Client: The target is a DUF937 domain-containing protein from Methylothermaceae, possibly just one domain of it: MNLLNLILENGGDAIISQMAKKVGLPENQASQVLSMLVPALGQGLKRNLNDPSQLGNLVNKMAQGNVQEVLDKPEVLAQDETIQEGNSILGQLFGSKDVSRAVASQVAEKAGTDPSIIKQLLPMVATLAMGALGKEGQKRGAINPNNPTAVVEETSITATFMEFLDMDDDGSVVDDIFNIARKFL

The starting minibinder is: DELIIDYDYMRRLFDEGNYAEEAAYADDYIRELKEKGKYTKKEEKNLARAPIFYLIFSGKAAEQAAKENQ

Folding the sequences together gives this model.
Amino acid sequence: MNLLNLILENGGDAIISQMAKKVGLPENQASQVLSMLVPALGQGLKRNLNDPSQLGNLVNKMAQGNVQEVLDKPEVLAQDETIQEGNSILGQLFGSKDVSRAVASQVAEKAGTDPSIIKQLLPMVATLAMGALGKEGQKRGAINPNNPTAVVEETSITATFMEFLDMDDDGSVVDDIFNIARKFL
Amino acid sequence: DELIIDYDYMRRLFDEGNYAEEAAYADDYIRELKEKGKYTKKEEKNLARAPIFYLIFSGKAAEQAAKENQ
């Protein structure tokens, strides 16, 4: 089970509908965008999960009730508070606006839409990803909602979440990178 | 002078599983290009791509490191 499946299992079909409605995309196109943004966020999550200095902050964000709420109430995805939290998550996961812009441009090109639309969706997807991991982490006992960082065992938390970030899918993206780039040499 | 991405080198690093060095290579390219300040059309395309390379390979490096610690 990967992170995309975890988001859809916890939030249901309403997530796609809310994203599509908010940015004016057909639902099939919104679904396509989600399927590309989630793996990109997963790479940033891997880096943060394996960084002891960031792990506690990441787990705290996952445990927040307002972050997990978006899966139960997808209509809140576009609220200003959710967008602000999503932008904070993006800053932590991607580390720079260069990465965010590059992801938005690449996804927009593949999906046949405008990068500005992807930039609107990115914070929503970031919050969804963190909420889904937070719910699953609590379900598996890796996150204590009353004291999320008190007994953080770095190896146990990392092992639990890396399972959802195993990106066999990124093999095709990597092949695309090298094949496409060779044509432009 | 024009800064070039050596895709054959990057592919070799990938085949060797040296994802940390791939991520560092992409990061170094982005930094050097920004310090240069003027971009050829090829460099503009690479600046649009190199952050994706960094994202992918830094994630793969972290996953690799986590598995080695298990």
């Amino acid at each position: 089970m990967n992170l995309l499946n975890l988001i859809l299992e916890n939030g249901g079909d309403a997530i796609i509908s809310q994203m599509a409605k908010k940015v004016g995309l057909p639902e099939n196109q919104a679904s396509q965008v989600l399927s590309m943004l989630v793996p990109a966020l997963g790479q940033g999550l891997k880096r943060n999960l394996n960084d002891p200095s960031q792990l506690g902050n990441l787990v705290n964000k996952m445990a927040q009730g307002n972050v997990q709420e978006v899966l139960d109430k997808p209509e809140v995805l576009a609220q200003d508070e959710t967008i602000q939290e999503g932008n904070s998550i993006l800053g932590q996961l991607f580390g720079s606006k260069d990465v965010s812009r590059a992801v938005a441009s690449q996804v927009a090109e593949k999906a046949g839409t405008d990068p500005s639309i992807i930039k609107q969706l990115l914070p929503m997807v970031a919050t969804l990803a963190m909420g889904a991991l937070g719910k699953e982490g609590q379900k598996r006992g890796a996150i204590n909602p009353n004291n999320p960082t008190a007994v953080v065992e770095e190896t146990s938390i990392t092992a639990t979440f890396m399972e959802f970030l195993d990106m066999d899918d990124d093999g095709s993206v990597v092949d695309d990178i090298f094949n496409i780039a060779r044509k432009f040499l | 002078d024009e800064l070039i991405i050596d895709y054959d080198y990057m592919r070799r690093l990938f085949d060797e599983g040296n994802y940390a060095e791939e991520a560092a290579y992409a990061d170094d390219y982005i930094r050097e290009l920004k310090e240069k300040g003027k971009y050829t059309k090829k460099e503009e395309k690479n600046l649009a791509r190199a952050p994706i390379f960094y994202l992918i390979f830094s994630g793969k490096a972290a996953e690799q490191a986590a598995k080695e610690n298990q």

Where do they meet?

Consultant: The binder's third helix lies across a largely helical site, covering target Ala40, Phe94, Val99, Ala102, Val103 and Ile177, with charged residues nearby. Its first helix rests on target Val174, Phe178 and Ala181. Every structure and binding outcome here is predicted, with nothing measured.

Client: Is it true that Phe57→Leu in the binder gives poorer binding than the starting design?

Consultant: Yes, it is predicted to bind worse. Phe57 only grazes target Phe178, yet the leucine design has no reliable pose. So light a contact hardly explains the loss, and the start remains the current lead.

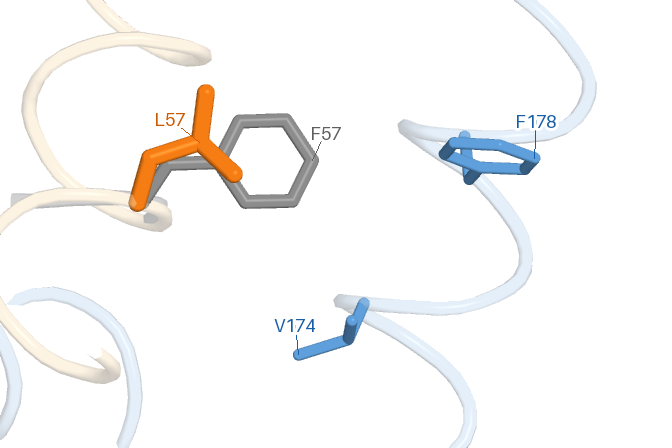
Phe57→Leu near target Val174 and Phe178, with the old side chain gray, the new one orange and target residues blue. These views use one predicted model apiece and draw its polar contacts as dashes; only those that persist from model to model count as bonds in the text.

Client: Is Lys34→Tyr bad news for binding?

Consultant: Yes, very bad news in the prediction. Lys34, on the binder's second helix, forms a salt bridge with target Asp98. Tyrosine has no positive charge to offer, which may be why no convincing complex emerges.

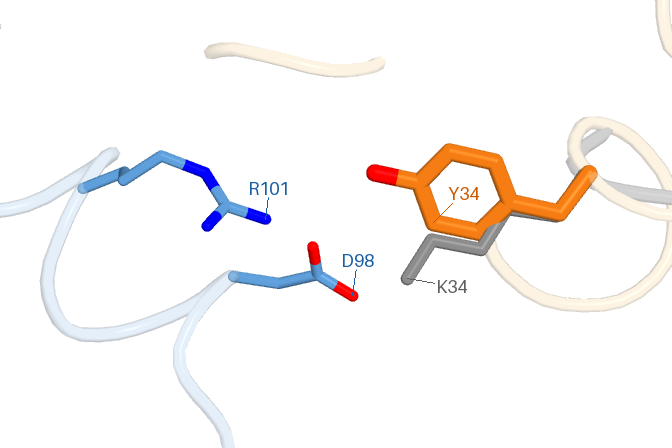
Lys34→Tyr, overlaid on the earlier pose, with target Asp98 and Arg101.

Client: Do Arg49→Gln and Glu63→Asn together hold the target more firmly than the current lead does?

Consultant: No, far less firmly, with the modelled placement now uncertain. Binder Arg49 rests against target Phe184, while Glu63 pairs with target Lys46 despite lying near the like-charged Asp166. Shorter, neutral side chains would give up reach and that salt bridge, but either mutation could be responsible.

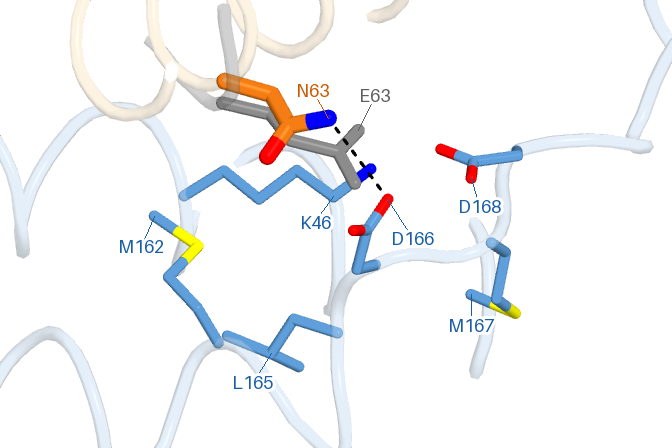
Glu63→Asn with target Lys46, Met162 and Asp166.

Client: How does Glu22→Trp with Lys34→Arg look?

Consultant: Unremarkable, with predicted binding about unchanged. Arginine preserves the bridge to target Asp98. Glu22 only brushes target Phe178, whereas tryptophan packs against target Leu185. The binder's first helix trades contacts, gaining target Arg182 and Leu185 but losing Val174 and Ala181, so gains and losses may cancel. Neither mutation is kept.

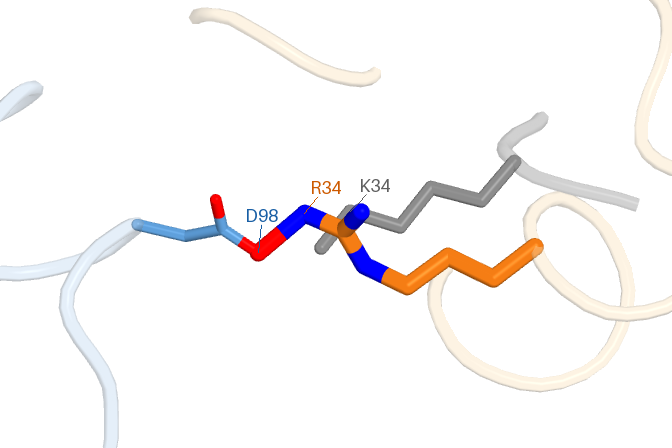
Lys34→Arg with target Asp98.

Client: Am I right that Leu55→Asp with Phe57→Leu binds more poorly than the current lead?

Consultant: Yes, it is computed to be far worse, without a dependable pose. Binder Leu55 nestles among target Ala40, Gln43, Phe94 and Val99, a mostly nonpolar pocket where burying a charge should be costly. Phe57→Leu already hurts alone, so the aspartate's share is uncertain.

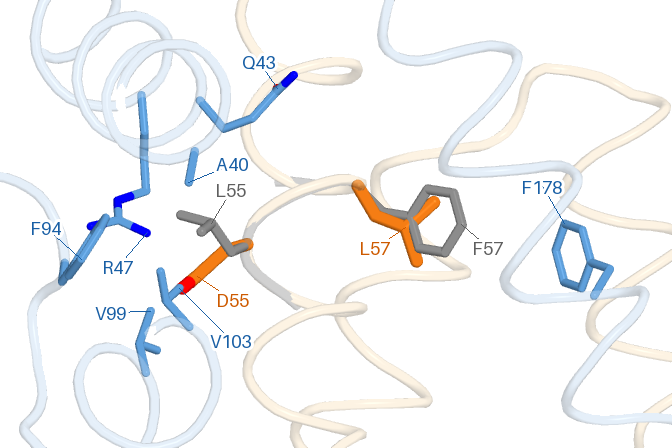
Leu55→Asp and Phe57→Leu, overlaid on the earlier pose, with target Ala40, Phe94, Val99 and Phe178.

Client: Does Ile52→Phe spell trouble?

Consultant: No, it is good news for predicted binding. Isoleucine, in the binder's third helix, touches target Ala102 and Val103. The ring keeps both and extends to Gln106, Val173 and Ile177, apparently filling spare room between target helices. Binder Ser58 and Ala62 also meet target Arg47, although Ala66 loses target Met162. This becomes the current lead.

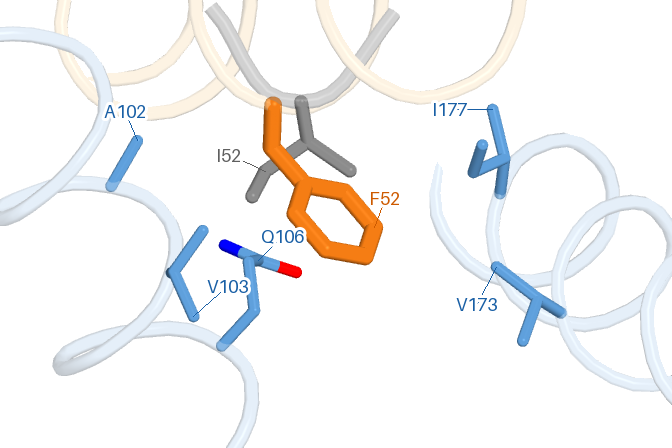
Ile52→Phe with target Ala102, Val103, Gln106, Val173 and Ile177.

Client: Does Pro51→Ala leave the target more tightly bound?

Consultant: No, less tightly, the prediction says. Proline lies against target Asp98, Val99 and Ala102, and alanine no longer reaches Ala102. Contacts with target Arg47 and Val173 also go, and new ones with target Asn50 and Met162 seem not to compensate. Proline stays.

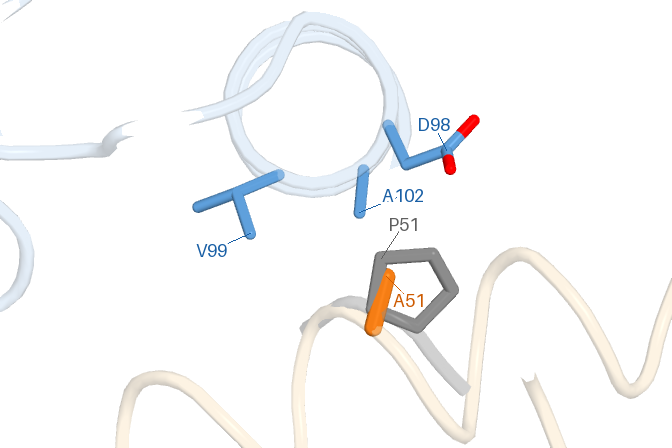
Pro51→Ala with target Asp98, Val99 and Ala102.

Client: What is the outlook for Leu33→Val plus Ala48→Leu?

Consultant: Promising: predicted binding improves. Binder Ala48 scarcely reaches target Ala102, but leucine packs against target Arg101 and Ser105, with a backbone hydrogen bond to Gln106. That comes despite binder Met10 losing target Phe178 and Lys60 losing its bridge to target Asp170. Position 33 has no lasting target contact either way, so Leu48 is the likelier contributor, though it isn't tested alone. Both mutations join the current lead.

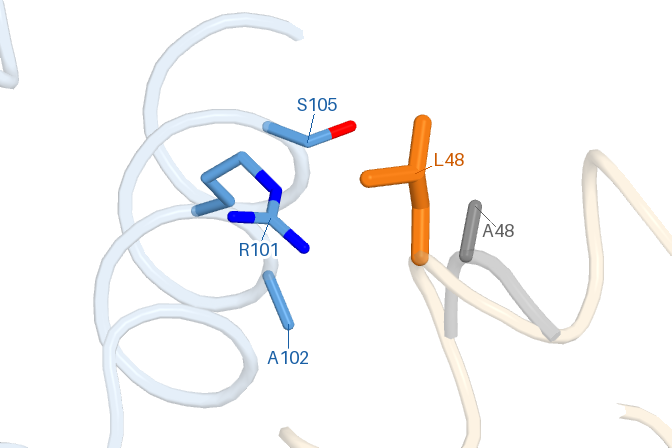
Ala48→Leu with target Arg101, Ala102 and Ser105.

Client: A colleague thinks Tyr7→Val with Gly59→Thr binds more poorly than the current lead. Is that so?

Consultant: Yes, the prediction is much worse and settles on no clear pose. Binder Tyr7 covers target Ile180 and Ala181, which valine may be too short to reach. Gly59 passes close to target Gln43, Lys46 and Arg47, where threonine might crowd the interface. The two effects can't be separated.

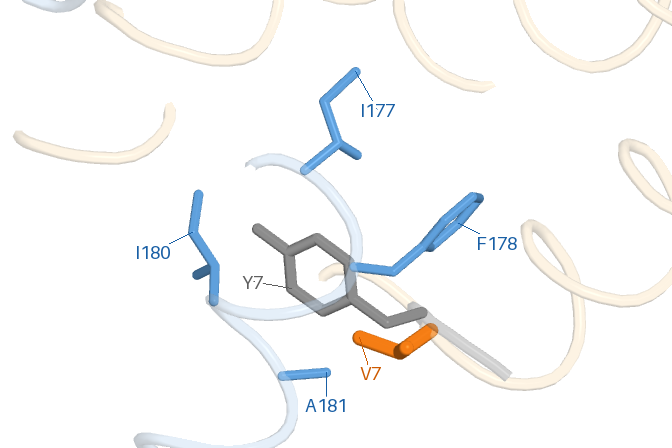
Tyr7→Val, overlaid on the earlier pose, with target Ile180 and Ala181.

Client: Is Pro51→Ala bad news now that the current lead has Val33 and Leu48?

Consultant: Yes, and the predicted loss is large this time. Alanine again misses target Ala102. Binder Leu48 also loses target Ser105 and the hydrogen bond to Gln106, while Arg49 loses target Ile180. Proline's rigid ring may help position this whole stretch of the binder.

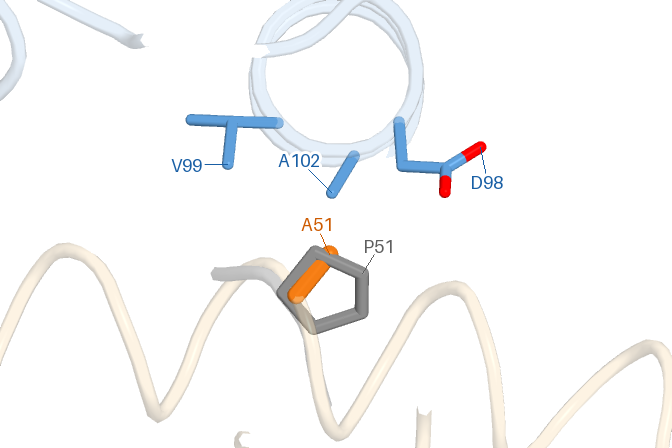
Pro51→Ala in the Leu48 design, with target Asp98, Val99 and Ala102.

Client: Does Gln70→Leu give a firmer hold?

Consultant: No, the modelled hold is about as firm. This last residue of the binder just skims target Ala159 as glutamine and finds no steady partner as leucine. Binder Lys60 regains its bridge to target Asp170 without evident benefit, and the current lead stands.

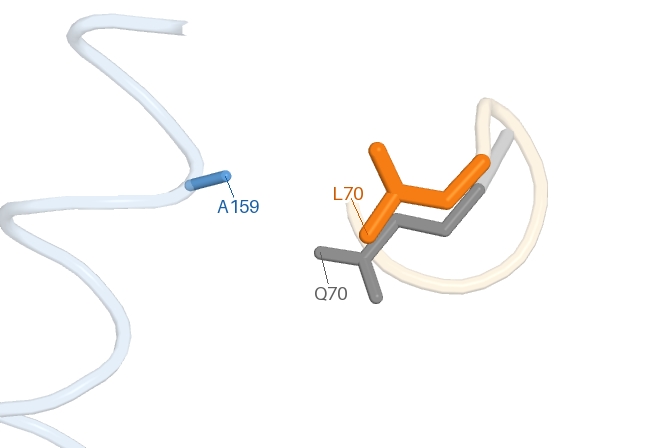
Gln70→Leu with target Ala159.

Client: How do Pro51→Ile and Ser58→Gln look together?

Consultant: Poor: predicted binding deteriorates sharply, and the pose becomes doubtful. Isoleucine replaces the compact ring that fits against target Asp98, Val99 and Ala102, while binder Ser58 packs against and hydrogen-bonds to target Arg47. Either bulkier replacement could disturb a close fit.

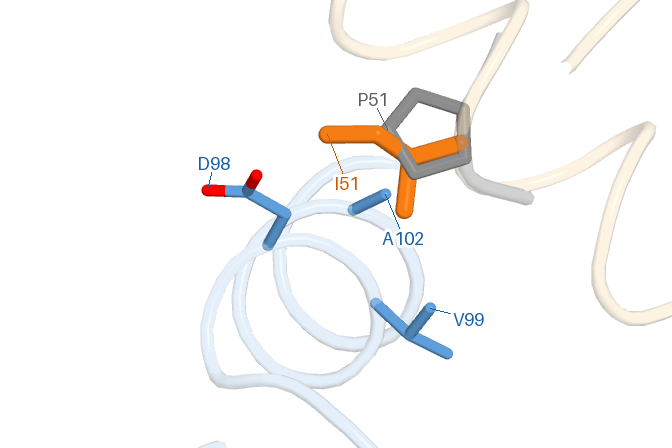
Pro51→Ile, overlaid on the earlier pose, with target Asp98, Val99 and Ala102.

Client: Is it true that Phe53→Leu with Leu55→Ala falls short of the current lead?

Consultant: Yes, far short in the prediction, with no trustworthy complex. Binder Phe53 leans on target Ile177, and Leu55 fills the pocket by target Phe94 and Val99. Both replacements are nonpolar but smaller, suggesting that volume matters at one or both positions.

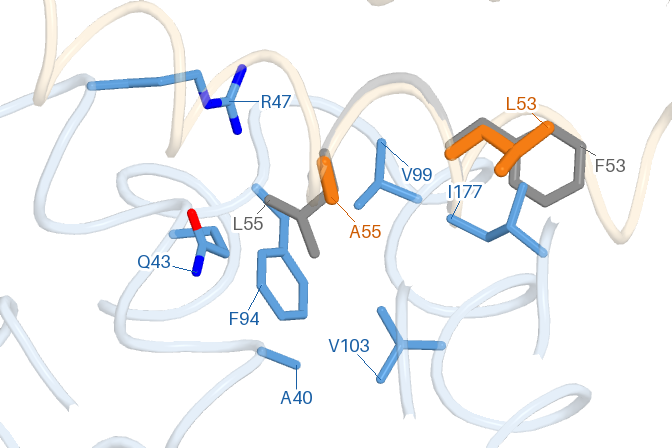
Phe53→Leu and Leu55→Ala, overlaid on the earlier pose, with target Phe94, Val99 and Ile177.

Client: Are Phe14→Glu and Phe52→Tyr bad news?

Consultant: Yes, computed binding is far worse, and the placement unreliable. Binder Phe14 sits on target Val174 and Phe178, an oily surface ill suited to glutamate. Tyrosine adds a hydroxyl to the ring lodged by target Val103 and Val173, where it may lack a partner. Neither can be singled out.

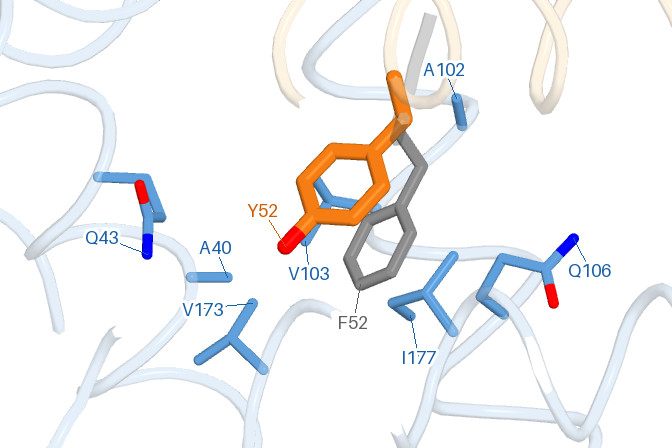
Phe52→Tyr with target Ala102, Val103, Gln106 and Val173.

Client: Do Arg11→Lys and Phe52→Thr bind the target more firmly?

Consultant: No, they are expected to bind much less firmly, again with no settled pose. Lysine keeps the charge of binder Arg11 but lacks its flat end group, which may suit its contact with target Phe178. Small, polar threonine would leave much of Phe52's space empty. I suspect the threonine, but the pairing leaves that open.

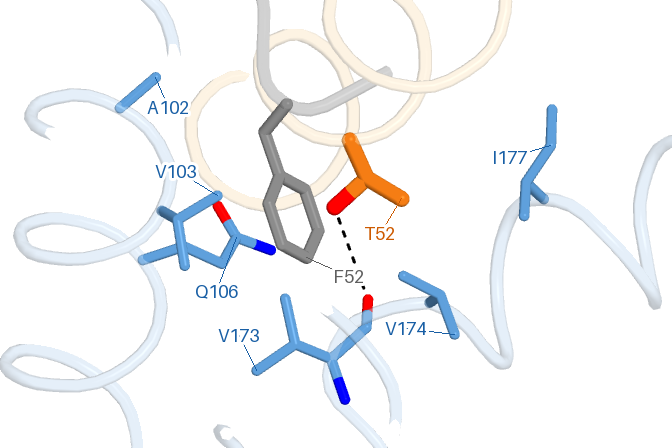
Phe52→Thr with target Ala102, Val103, Gln106 and Val173.

Client: How does Ala66→Ile look for binding?

Consultant: Promising, with a predicted improvement. Near the end of the binder's third helix, alanine touches only target Met162. Isoleucine also reaches target Leu49, Asn50 and Thr158, and that extra buried surface plausibly outweighs the lost hydrogen bond between binder Ser58 and target Arg47. This is now the current lead.

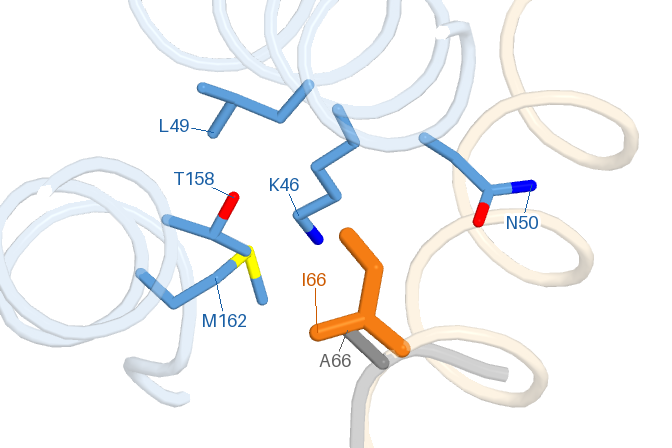
Ala66→Ile with target Leu49, Asn50, Thr158 and Met162.

Client: Would I be right that Leu55→Gln binds more poorly than the current lead?

Consultant: Yes, far more poorly by prediction, with no credible pose. Glutamine is close to leucine in size but brings a polar amide among target Ala40, Gln43, Phe94 and Val99. As a lone mutation it points to a need for nonpolar bulk there, consistent with the designs carrying aspartate or alanine.

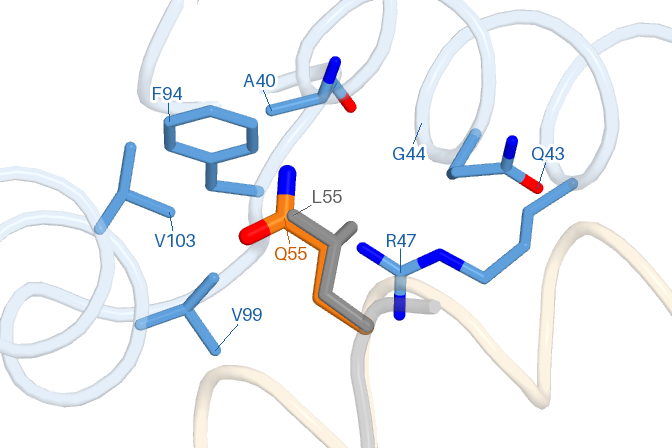
Leu55→Gln, overlaid on the earlier pose, with target Ala40, Gln43, Phe94 and Val99.

Client: Which design comes out best overall?

Consultant: The one carrying Leu33→Val, Ala48→Leu, Ile52→Phe and Ala66→Ile, which has a confidently modelled interface and is predicted to bind far better than the start: DELIIDYDYMRRLFDEGNYAEEAAYADDYIREVKEKGKYTKKEEKNLLRAPFFYLIFSGKAAEQAIKENQ

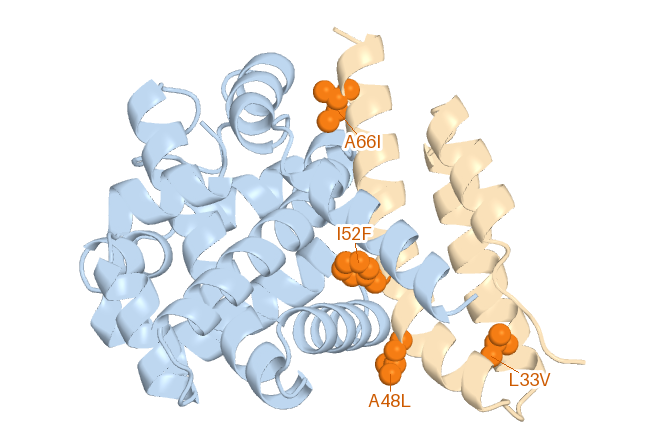
The whole final complex, target pale blue and binder pale orange, with side chains that differ from the start as orange spheres.

Client: So what does this target want from a binder?

Consultant: The predictions favor well-fitted nonpolar side chains along the binder's third helix. That means Leu55 in the pocket by target Phe94 and Val99, Phe52 spanning target Val103 to Ile177, Ile66 against target Leu49 and Met162, and probably Leu48 against target Arg101 and Ser105. They also favor keeping Pro51 beside target Ala102 and Phe57 by target Ile177.

A positive charge at binder position 34 appears to suit target Asp98. Binder Tyr7, Arg11, Phe14, Arg49 and Phe53 cover the target's helix from Val174 to Phe184, and Glu63 pairs with target Lys46, but their individual importance is less certain because each changes only alongside another mutation.

The predictions argue against polar residues at binder position 55, removing the charge at 34, replacing Pro51 or shrinking the aromatic side chains at the interface. Extra bulk seems to pay where it finds room against the target, and offers nothing evident at the binder's loose end.